The target is a type II toxin-antitoxin system PemK/MazF family toxin from Pseudomonas.

Target sequence: MPLRYQPKEGSVLICDFRGYEIPEMVKVRPVVVIRKHRTNSLLVTVVPLSTTASDCMLGHHLELASHLQGASPTCWAKCDMIATVSLSRLDRIKSRDRQGKRIYLISHLATDEFHAIKTAVRRALGL

Starting minibinder sequence: MRLREALRILRGYPDVREEVLQQIRQTVEEHEPGEEDAFRVILFDKNGNPLRIINFTATPADLQ

The predicted pose of the binder on its target:
Amino acid sequence: MPLRYQPKEGSVLICDFRGYEIPEMVKVRPVVVIRKHRTNSLLVTVVPLSTTASDCMLGHHLELASHLQGASPTCWAKCDMIATVSLSRLDRIKSRDRQGKRIYLISHLATDEFHAIKTAVRRALGL
Amino acid sequence: MRLREALRILRGYPDVREEVLQQIRQTVEEHEPGEEDAFRVILFDKNGNPLRIINFTATPADLQ
């Protein structure tokens, strides 16, 4: 079910970019919330994440801890693919335990990661 | 463990502010009534290393 409340900045969630146009992001992807919209409570600004190191080709991609599956491999923030999206595109990241039971992941960037991602976004945008 | 205990443990961590606890409650509230769901909270230290992993179960009734 989509979110009804603006998530905390630094939250790690899943975002459905359906309706975007190639070569924009058009997939269901994990994202980090970097900013709550200040005048529209139904909007947030997000940065998409990837789980492959090969996506880290430019200085605009930042390596993060593995927020997607607990102690799983690291992930990468695609800071140049920033987007403002509605809450209706967002959902929680889902995983499974050893018995196959569904688990909802609740994760936030560490403080230093959040500061670093904002710096990387600024650099990616030429600001 | 259940939601109440998970929140009590999490409140013991200095970087877990009320906004984080509120978001956890909202996440539970936004799930389907009548089904018990499992949740995992992962806390990281400032360097991005796992500090604590807390698994809990909840239904929206646990928000009482």
């Amino acid at each position: 079910m989509p979110l009804r409340y603006q998530p905390k900045e630094g939250s790690v969630l899943i975002c459905d970019f359906r309706g975007y146009e190639i070569p924009e992001m058009v997939k269901v992807r994990p994202v980090v919330v970097i900013r709550k919209h200040r005048t529209n409570s139904l909007l947030v600004t997000v940065v998409p994440l990837s789980t492959t190191a090969s996506d880290c080709m430019l200085g605009h991609h930042l390596e993060l801890a593995s927020h997607l599956q607990g102690a799983s491999p690291t992930c990468w923030a695609k800071c140049d693919m920033i987007a403002t999206v509605s809450l209706s595109r967002l959902d929680r990241i889902k995983s499974r335990d050893r018995q196959g039971k569904r688990i909802y992941l609740i994760s936030h960037l560490a403080t230093d990661e959040f500061h670093a991602i904002k710096t990387a976004v600024r650099r990616a945008l030429g600001l | 463990m259940r939601l109440r205990e998970a929140l009590r443990i999490l409140r013991g961590y200095p970087d877990v502010r009320e906004e984080v606890l509120q978001q956890i409650r909202q996440t539970v509230e936004e799930h389907e009534p009548g089904e018990e769901d499992a949740f995992r909270v992962i806390l990281f230290d400032k360097n991005g290393n796992p500090l604590r992993i807390i698994n809990f179960t909840a239904t929206p009734a646990d928000l009482q």

Every structure and change in binding described here is a computed prediction, not a measurement.

## Mutant 1: Gly48

Is isoleucine in place of the binder's Gly48 a gain-of-affinity swap? No, predicted affinity falls sharply, and the starting design remains the parent sequence. This loop glycine only grazes target Ala65, Ala110 and Glu113. Isoleucine finds no lasting contact, and binder Phe44 loses its packing against target Ala65 and His67. The loop may need glycine's small size or backbone freedom.

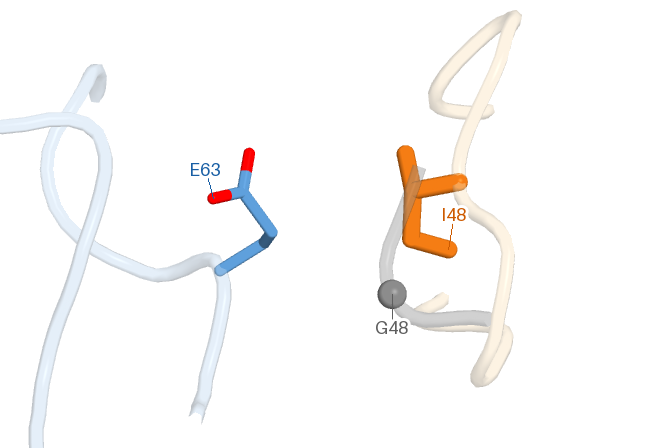
Isoleucine (orange) in place of Gly48 (gray), with target Glu63 (blue) and the old binder overlaid on the new pose. Throughout, dashed lines are the polar contacts of just the one model drawn; the discussion ignores those that don't recur across predictions.

## Mutant 2: Asn47

Can you tell me whether histidine in place of Asn47 improves affinity? Yes, predicted affinity improves, and the swap joins the parent sequence. Asparagine has no stable partner on the target, whereas histidine hydrogen-bonds from this loop to target Asp112. Its ring plausibly carries a donor closer to the carboxylate.

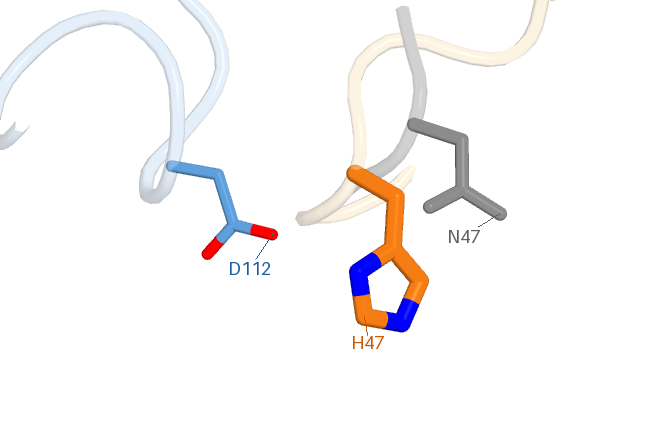
Histidine in place of Asn47, with target Asp112.

## Mutant 3: Lys46 and His47

With alanine in place of Lys46 and asparagine in place of His47, does the mutant bind more tightly than the parent sequence? No, it is predicted to bind far less tightly, and neither swap stays. Alanine preserves lysine's backbone hydrogen bond to target Asp112, but asparagine only brushes that residue. Losing histidine's bond may contribute, though this pairing cannot apportion the blame.

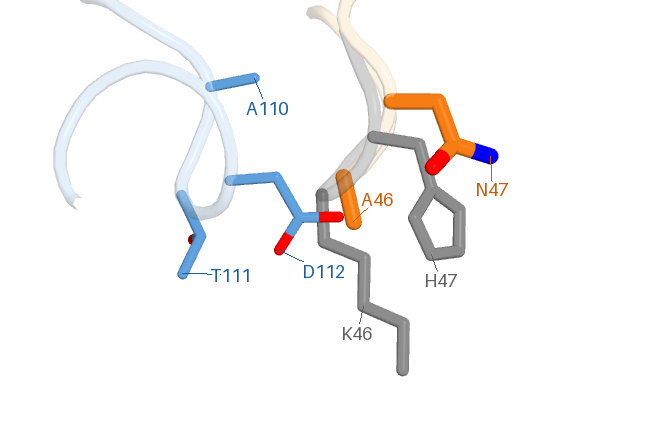
Alanine in place of Lys46 and asparagine in place of His47, with target Ala110, Thr111 and Asp112.

## Mutant 4: Arg40 and His47

Are lysine in place of Arg40 and asparagine in place of His47 likely to make the binder stickier? No, it is expected to be less sticky, so both are dropped. On the binder's first strand, lysine retains arginine's backbone bonds to target Tyr104 and Ile106 and its contact with Leu105, but trades Ile103 for Gln69. Histidine's bond to target Asp112 also disappears, so either swap could be responsible.

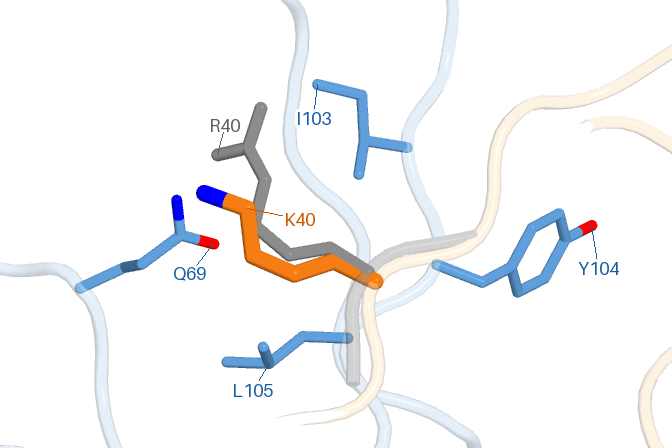
Lysine in place of Arg40, with target Gln69, Ile103, Tyr104 and Leu105.

## Mutant 5: Phe44

In what direction, if any, would leucine in place of Phe44 move binding? Steeply downward in the prediction, so phenylalanine stays. Its ring extends from the first strand to lie against target Ala65, Ser66 and His67. With leucine, the binder cannot be placed reliably, leaving no new contacts to inspect. Perhaps this particular parent sequence depends on the ring's broad surface.

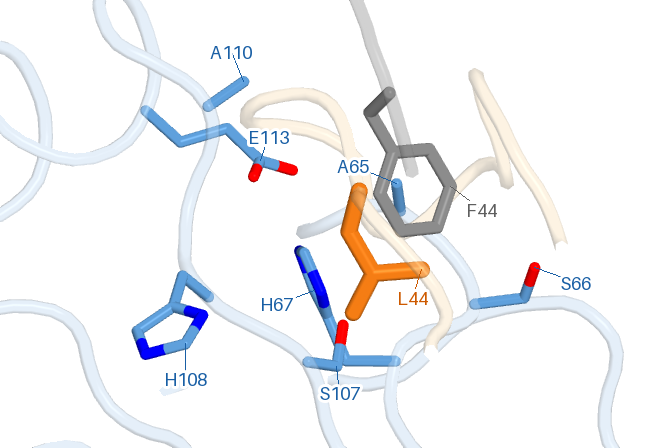
Leucine in place of Phe44, overlaid on the earlier pose, with target residues including Ala65, Ser66 and His67.

## Mutant 6: Pro50 and Pro60

Would a mutant with valine in place of Pro50 and arginine in place of Pro60 bind better or worse than the parent sequence? Better, by prediction, and both swaps carry forward. Neither loop position holds a target contact before or after, although binder Gln23 gains a hydrogen bond to target His108. Removing the rigid prolines might let the backbone settle differently, but neither swap can be credited alone.

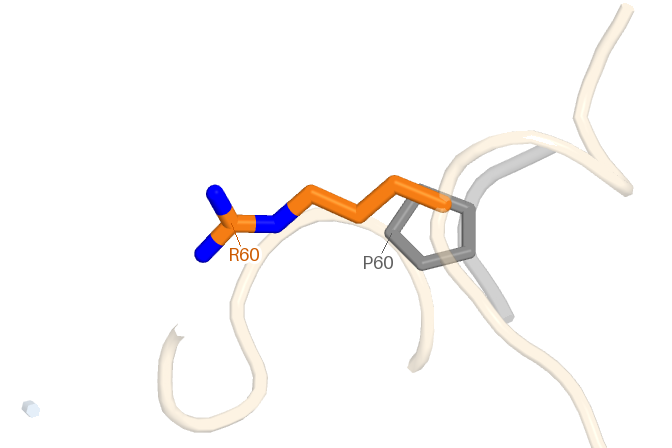
Arginine in place of Pro60, with no target residue near enough to draw.

## Mutant 7: Ile24

Does valine in place of Ile24 bring a gain in affinity? No, computed affinity is essentially unchanged, and isoleucine remains. From the binder's second helix, either side chain rests against target Ile106, suggesting that this hydrophobic contact can spare isoleucine's extra carbon.

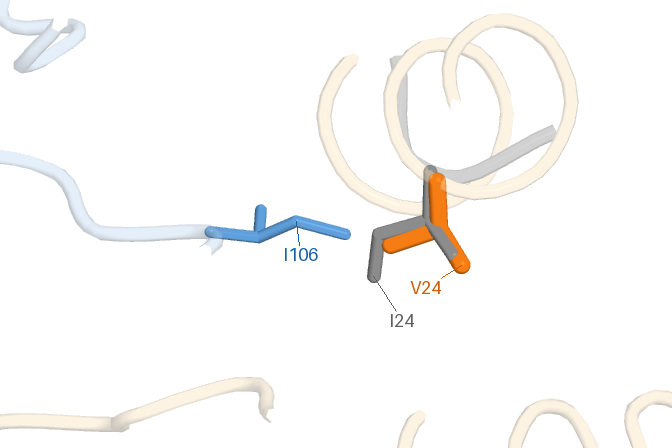
Valine in place of Ile24, with target Ile106.

## Mutant 8: Phe39

Could you say whether tyrosine in place of Phe39 improves affinity? Predicted affinity holds about steady, and the parent sequence stands. Both rings pack from the first strand against target Tyr104, so the hydroxyl seems tolerated. Elsewhere, binder His31 gains a hydrogen bond to that same tyrosine, while binder Arg60 approaches the similarly charged target Arg4; these effects may offset each other.

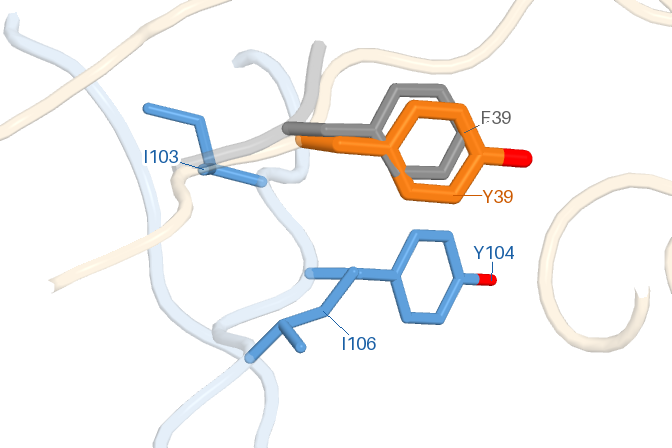
Tyrosine in place of Phe39, with target Ile103, Tyr104 and Ile106.

## Mutant 9: Asp37

Does the mutant with leucine in place of Asp37 bind more tightly than the parent sequence? Yes, it is modelled as binding more tightly, and leucine is kept. Aspartate, on the first strand, leans on target Tyr104, yet leucine has no persistent target contact, so local contacts do not explain the gain.

The cause may lie in the binder's second helix. There, Asp15 gains a salt bridge to target Lys8 and Val16 meets target His108. Meanwhile, binder Glu19 and Val20 stop packing against target Lys8, and Glu19 gives up its salt bridge to target Lys36.

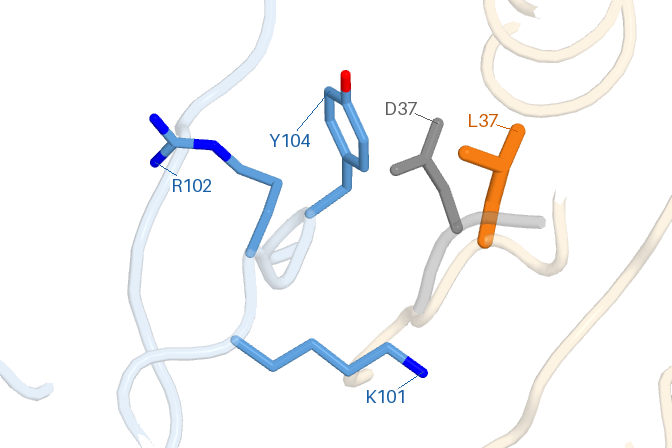
Leucine in place of Asp37, with target Lys101, Arg102 and Tyr104.

## Mutant 10: Gln26

Is methionine in place of Gln26 likely to make the binder stickier? No, it is predicted to be much less sticky, and glutamine stays. From the second helix, glutamine hydrogen-bonds to the backbone of target Pro2 and Arg4 while nestling against Leu3, Arg4 and Arg92. Methionine touches target Leu3 and Tyr5 but makes neither bond, and other contacts go too, including binder Asp15's salt bridge. The amide probably anchors the target's N-terminal segment.

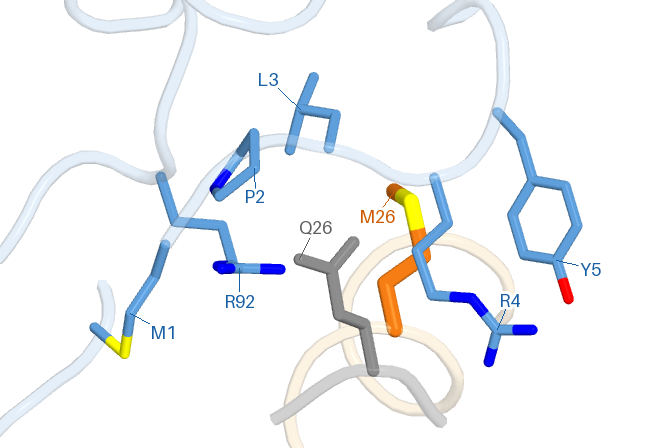
Methionine in place of Gln26, with target Met1 through Tyr5 and Arg92.

## Mutant 11: Gln22 and His47

Which way, if any, would asparagine in place of both Gln22 and His47 move binding? Predicted binding stays roughly put, and neither swap is adopted. The shorter amide at helix position 22 still reaches target Tyr5, though binder Gln23 no longer does. Position 47 again loses its bond to target Asp112. That bond may matter less in this parent sequence, or the other swap may compensate.

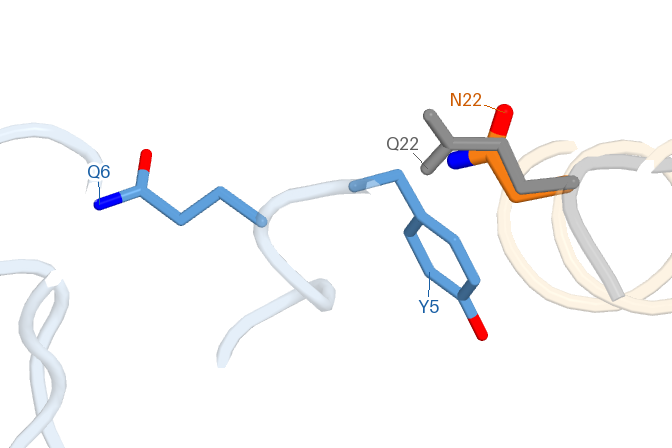
Asparagine in place of Gln22, with target Tyr5 and Gln6.

## Mutant 12: Ala38

Would the mutant with glutamate in place of Ala38 bind the target better or worse than the parent sequence? Neither; it is computed to bind about as well, so alanine remains. Both strand residues contact target Ile103 and pair with the backbone of Tyr104. Glutamate adds a salt bridge to target Lys101 but also nears the acidic Asp97, so attraction and repulsion plausibly cancel.

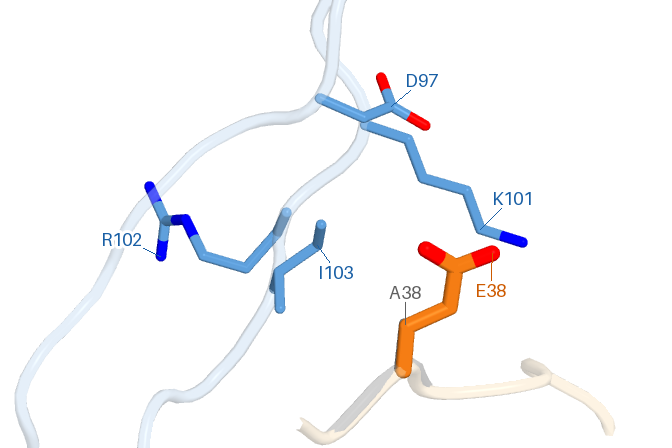
Glutamate in place of Ala38, with target Asp97, Lys101, Arg102 and Ile103.

## Mutant 13: Gln22 and Lys46

Do asparagine in place of Gln22 and alanine in place of Lys46 yield a gain in affinity? No, predicted affinity hardly changes, and the parent sequence stands. Position 22 still meets target Tyr5, and position 46 keeps its backbone bond to target Asp112, which apparently needs no lysine side chain. Binder Gln23 loses contact with target Tyr5, and binder Arg40 its bond to target Gln69, without evident net cost.

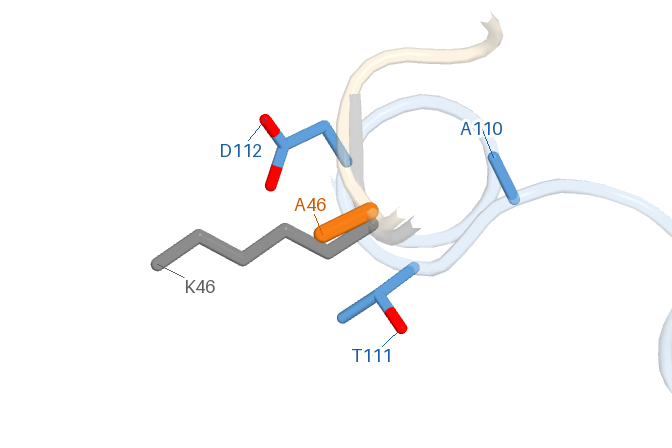
Alanine in place of Lys46, with target Ala110, Thr111 and Asp112.

## Mutant 14: Glu19 and His31

Can you tell me whether lysine in place of Glu19, together with asparagine in place of His31, improves affinity? Predicted affinity drops a long way, and both are discarded. The helix glutamate hydrogen-bonds to target Tyr5, Ser11 and the backbone of Lys8. Lysine instead lies against target Lys8 and His108 and bonds to the backbone of Glu9. In the binder's loop, asparagine bonds to target Tyr104, which histidine only skims.

The binder also shifts, and its Asp15 and Glu18 lose contacts with target Lys8. Replacing an acceptor with a positively charged donor at position 19 is a plausible cause, but neither swap is tested alone.

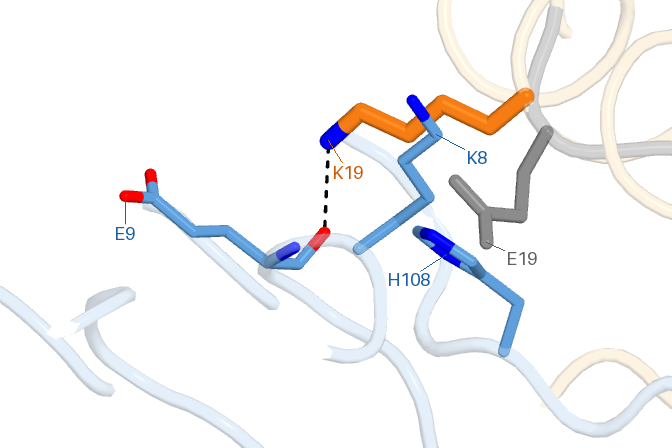
Lysine in place of Glu19, with target Lys8, Glu9 and His108 and the old binder overlaid on the new pose.

## Mutant 15: Gln26

Does the mutant with phenylalanine in place of Gln26 bind more tightly than the parent sequence? No, far less tightly in the prediction, and it is set aside. No trustworthy bound arrangement emerges. The bulky ring cannot supply glutamine's hydrogen bonds to target Pro2 and Arg4, which may be why it fares as methionine does.

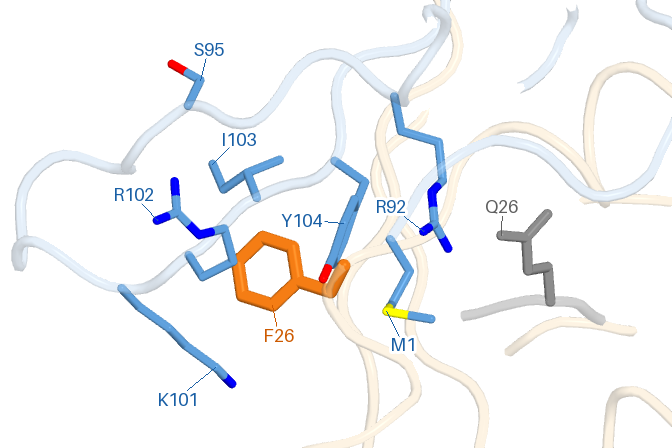
Phenylalanine in place of Gln26, overlaid on the earlier pose, with target residues including Met1, Arg92 and Tyr104.

## Mutant 16: Phe44

In the current parent sequence, is leucine in place of Phe44 likely to make the binder stickier? No, it is expected to be about equally sticky, and phenylalanine is retained. Leucine keeps the contact with target Ala65 and exchanges His67 for Ala110. Compare the large predicted loss in mutant 5: the swaps since adopted at binder positions 37, 50 and 60 seem to make the ring less necessary.

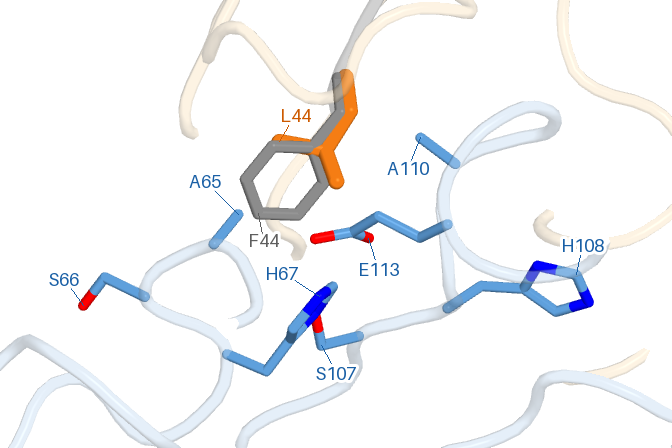
Leucine in place of Phe44, with target residues including Ala65, His67 and Ala110.

## Mutant 17: Gln26

In what direction, if any, would isoleucine in place of Gln26 move binding? Sharply downward, as computed, so glutamine stays. The binder's placement becomes too uncertain to read contacts from. Three differently shaped hydrophobic residues now fare alike, pointing to the missing bonds to the backbone of target Pro2 and Arg4 as the likely common cause.

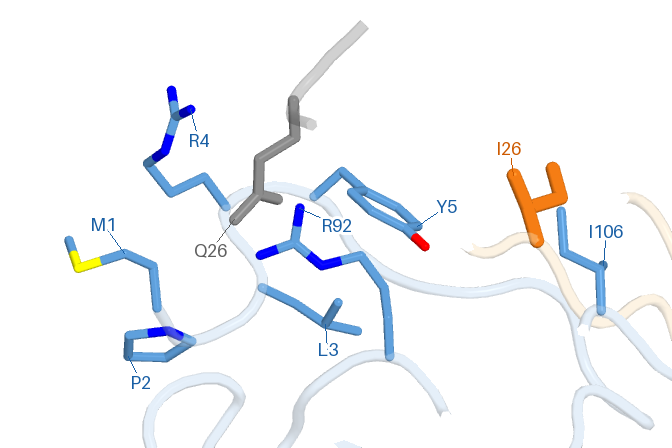
Isoleucine in place of Gln26, overlaid on the earlier pose, with target Met1 through Tyr5 and Arg92.

## What the predictions favor

The best design overall is mutant 9, which carries His47, Val50, Arg60 and Leu37. It has a confidently modelled interface and is predicted to bind far better than the starting design.

Final sequence: MRLREALRILRGYPDVREEVLQQIRQTVEEHEPGEELAFRVILFDKHGNVLRIINFTATRADLQ

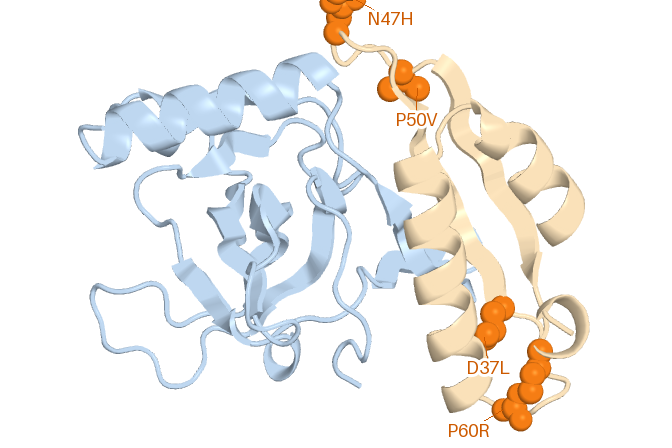
The whole final complex, with the target pale blue, the binder pale orange and side chains that differ from the start as orange spheres.

The predictions favor a binder whose second helix offers polar partners to the target's N-terminal region. Gln26 has the clearest support, with its amide bonded to the target backbone. Acidic binder residues surround it: Glu19 accepts hydrogen bonds, Asp15 and Glu18 pair with target Lys8, and Glu29 and Glu30 pair with target Arg4 and Arg92.

The binder's first strand joins the backbone of target Tyr104 and Ile106 through positions 38, 40 and 42. Either tested aromatic suits binder position 39, and either isoleucine or valine suits helix position 24. Phenylalanine is the safer choice at 44, and histidine at 47 can help by reaching target Asp112. Binder Leu37 and the Val50 and Arg60 pair appear to help indirectly.

The predictions argue against hydrophobic residues at binder position 26, isoleucine in place of Gly48, and lysine at 19 combined with asparagine at 31. They also counsel checking each swap in its own parent sequence, since the same side chain can be costly in one and tolerated in another.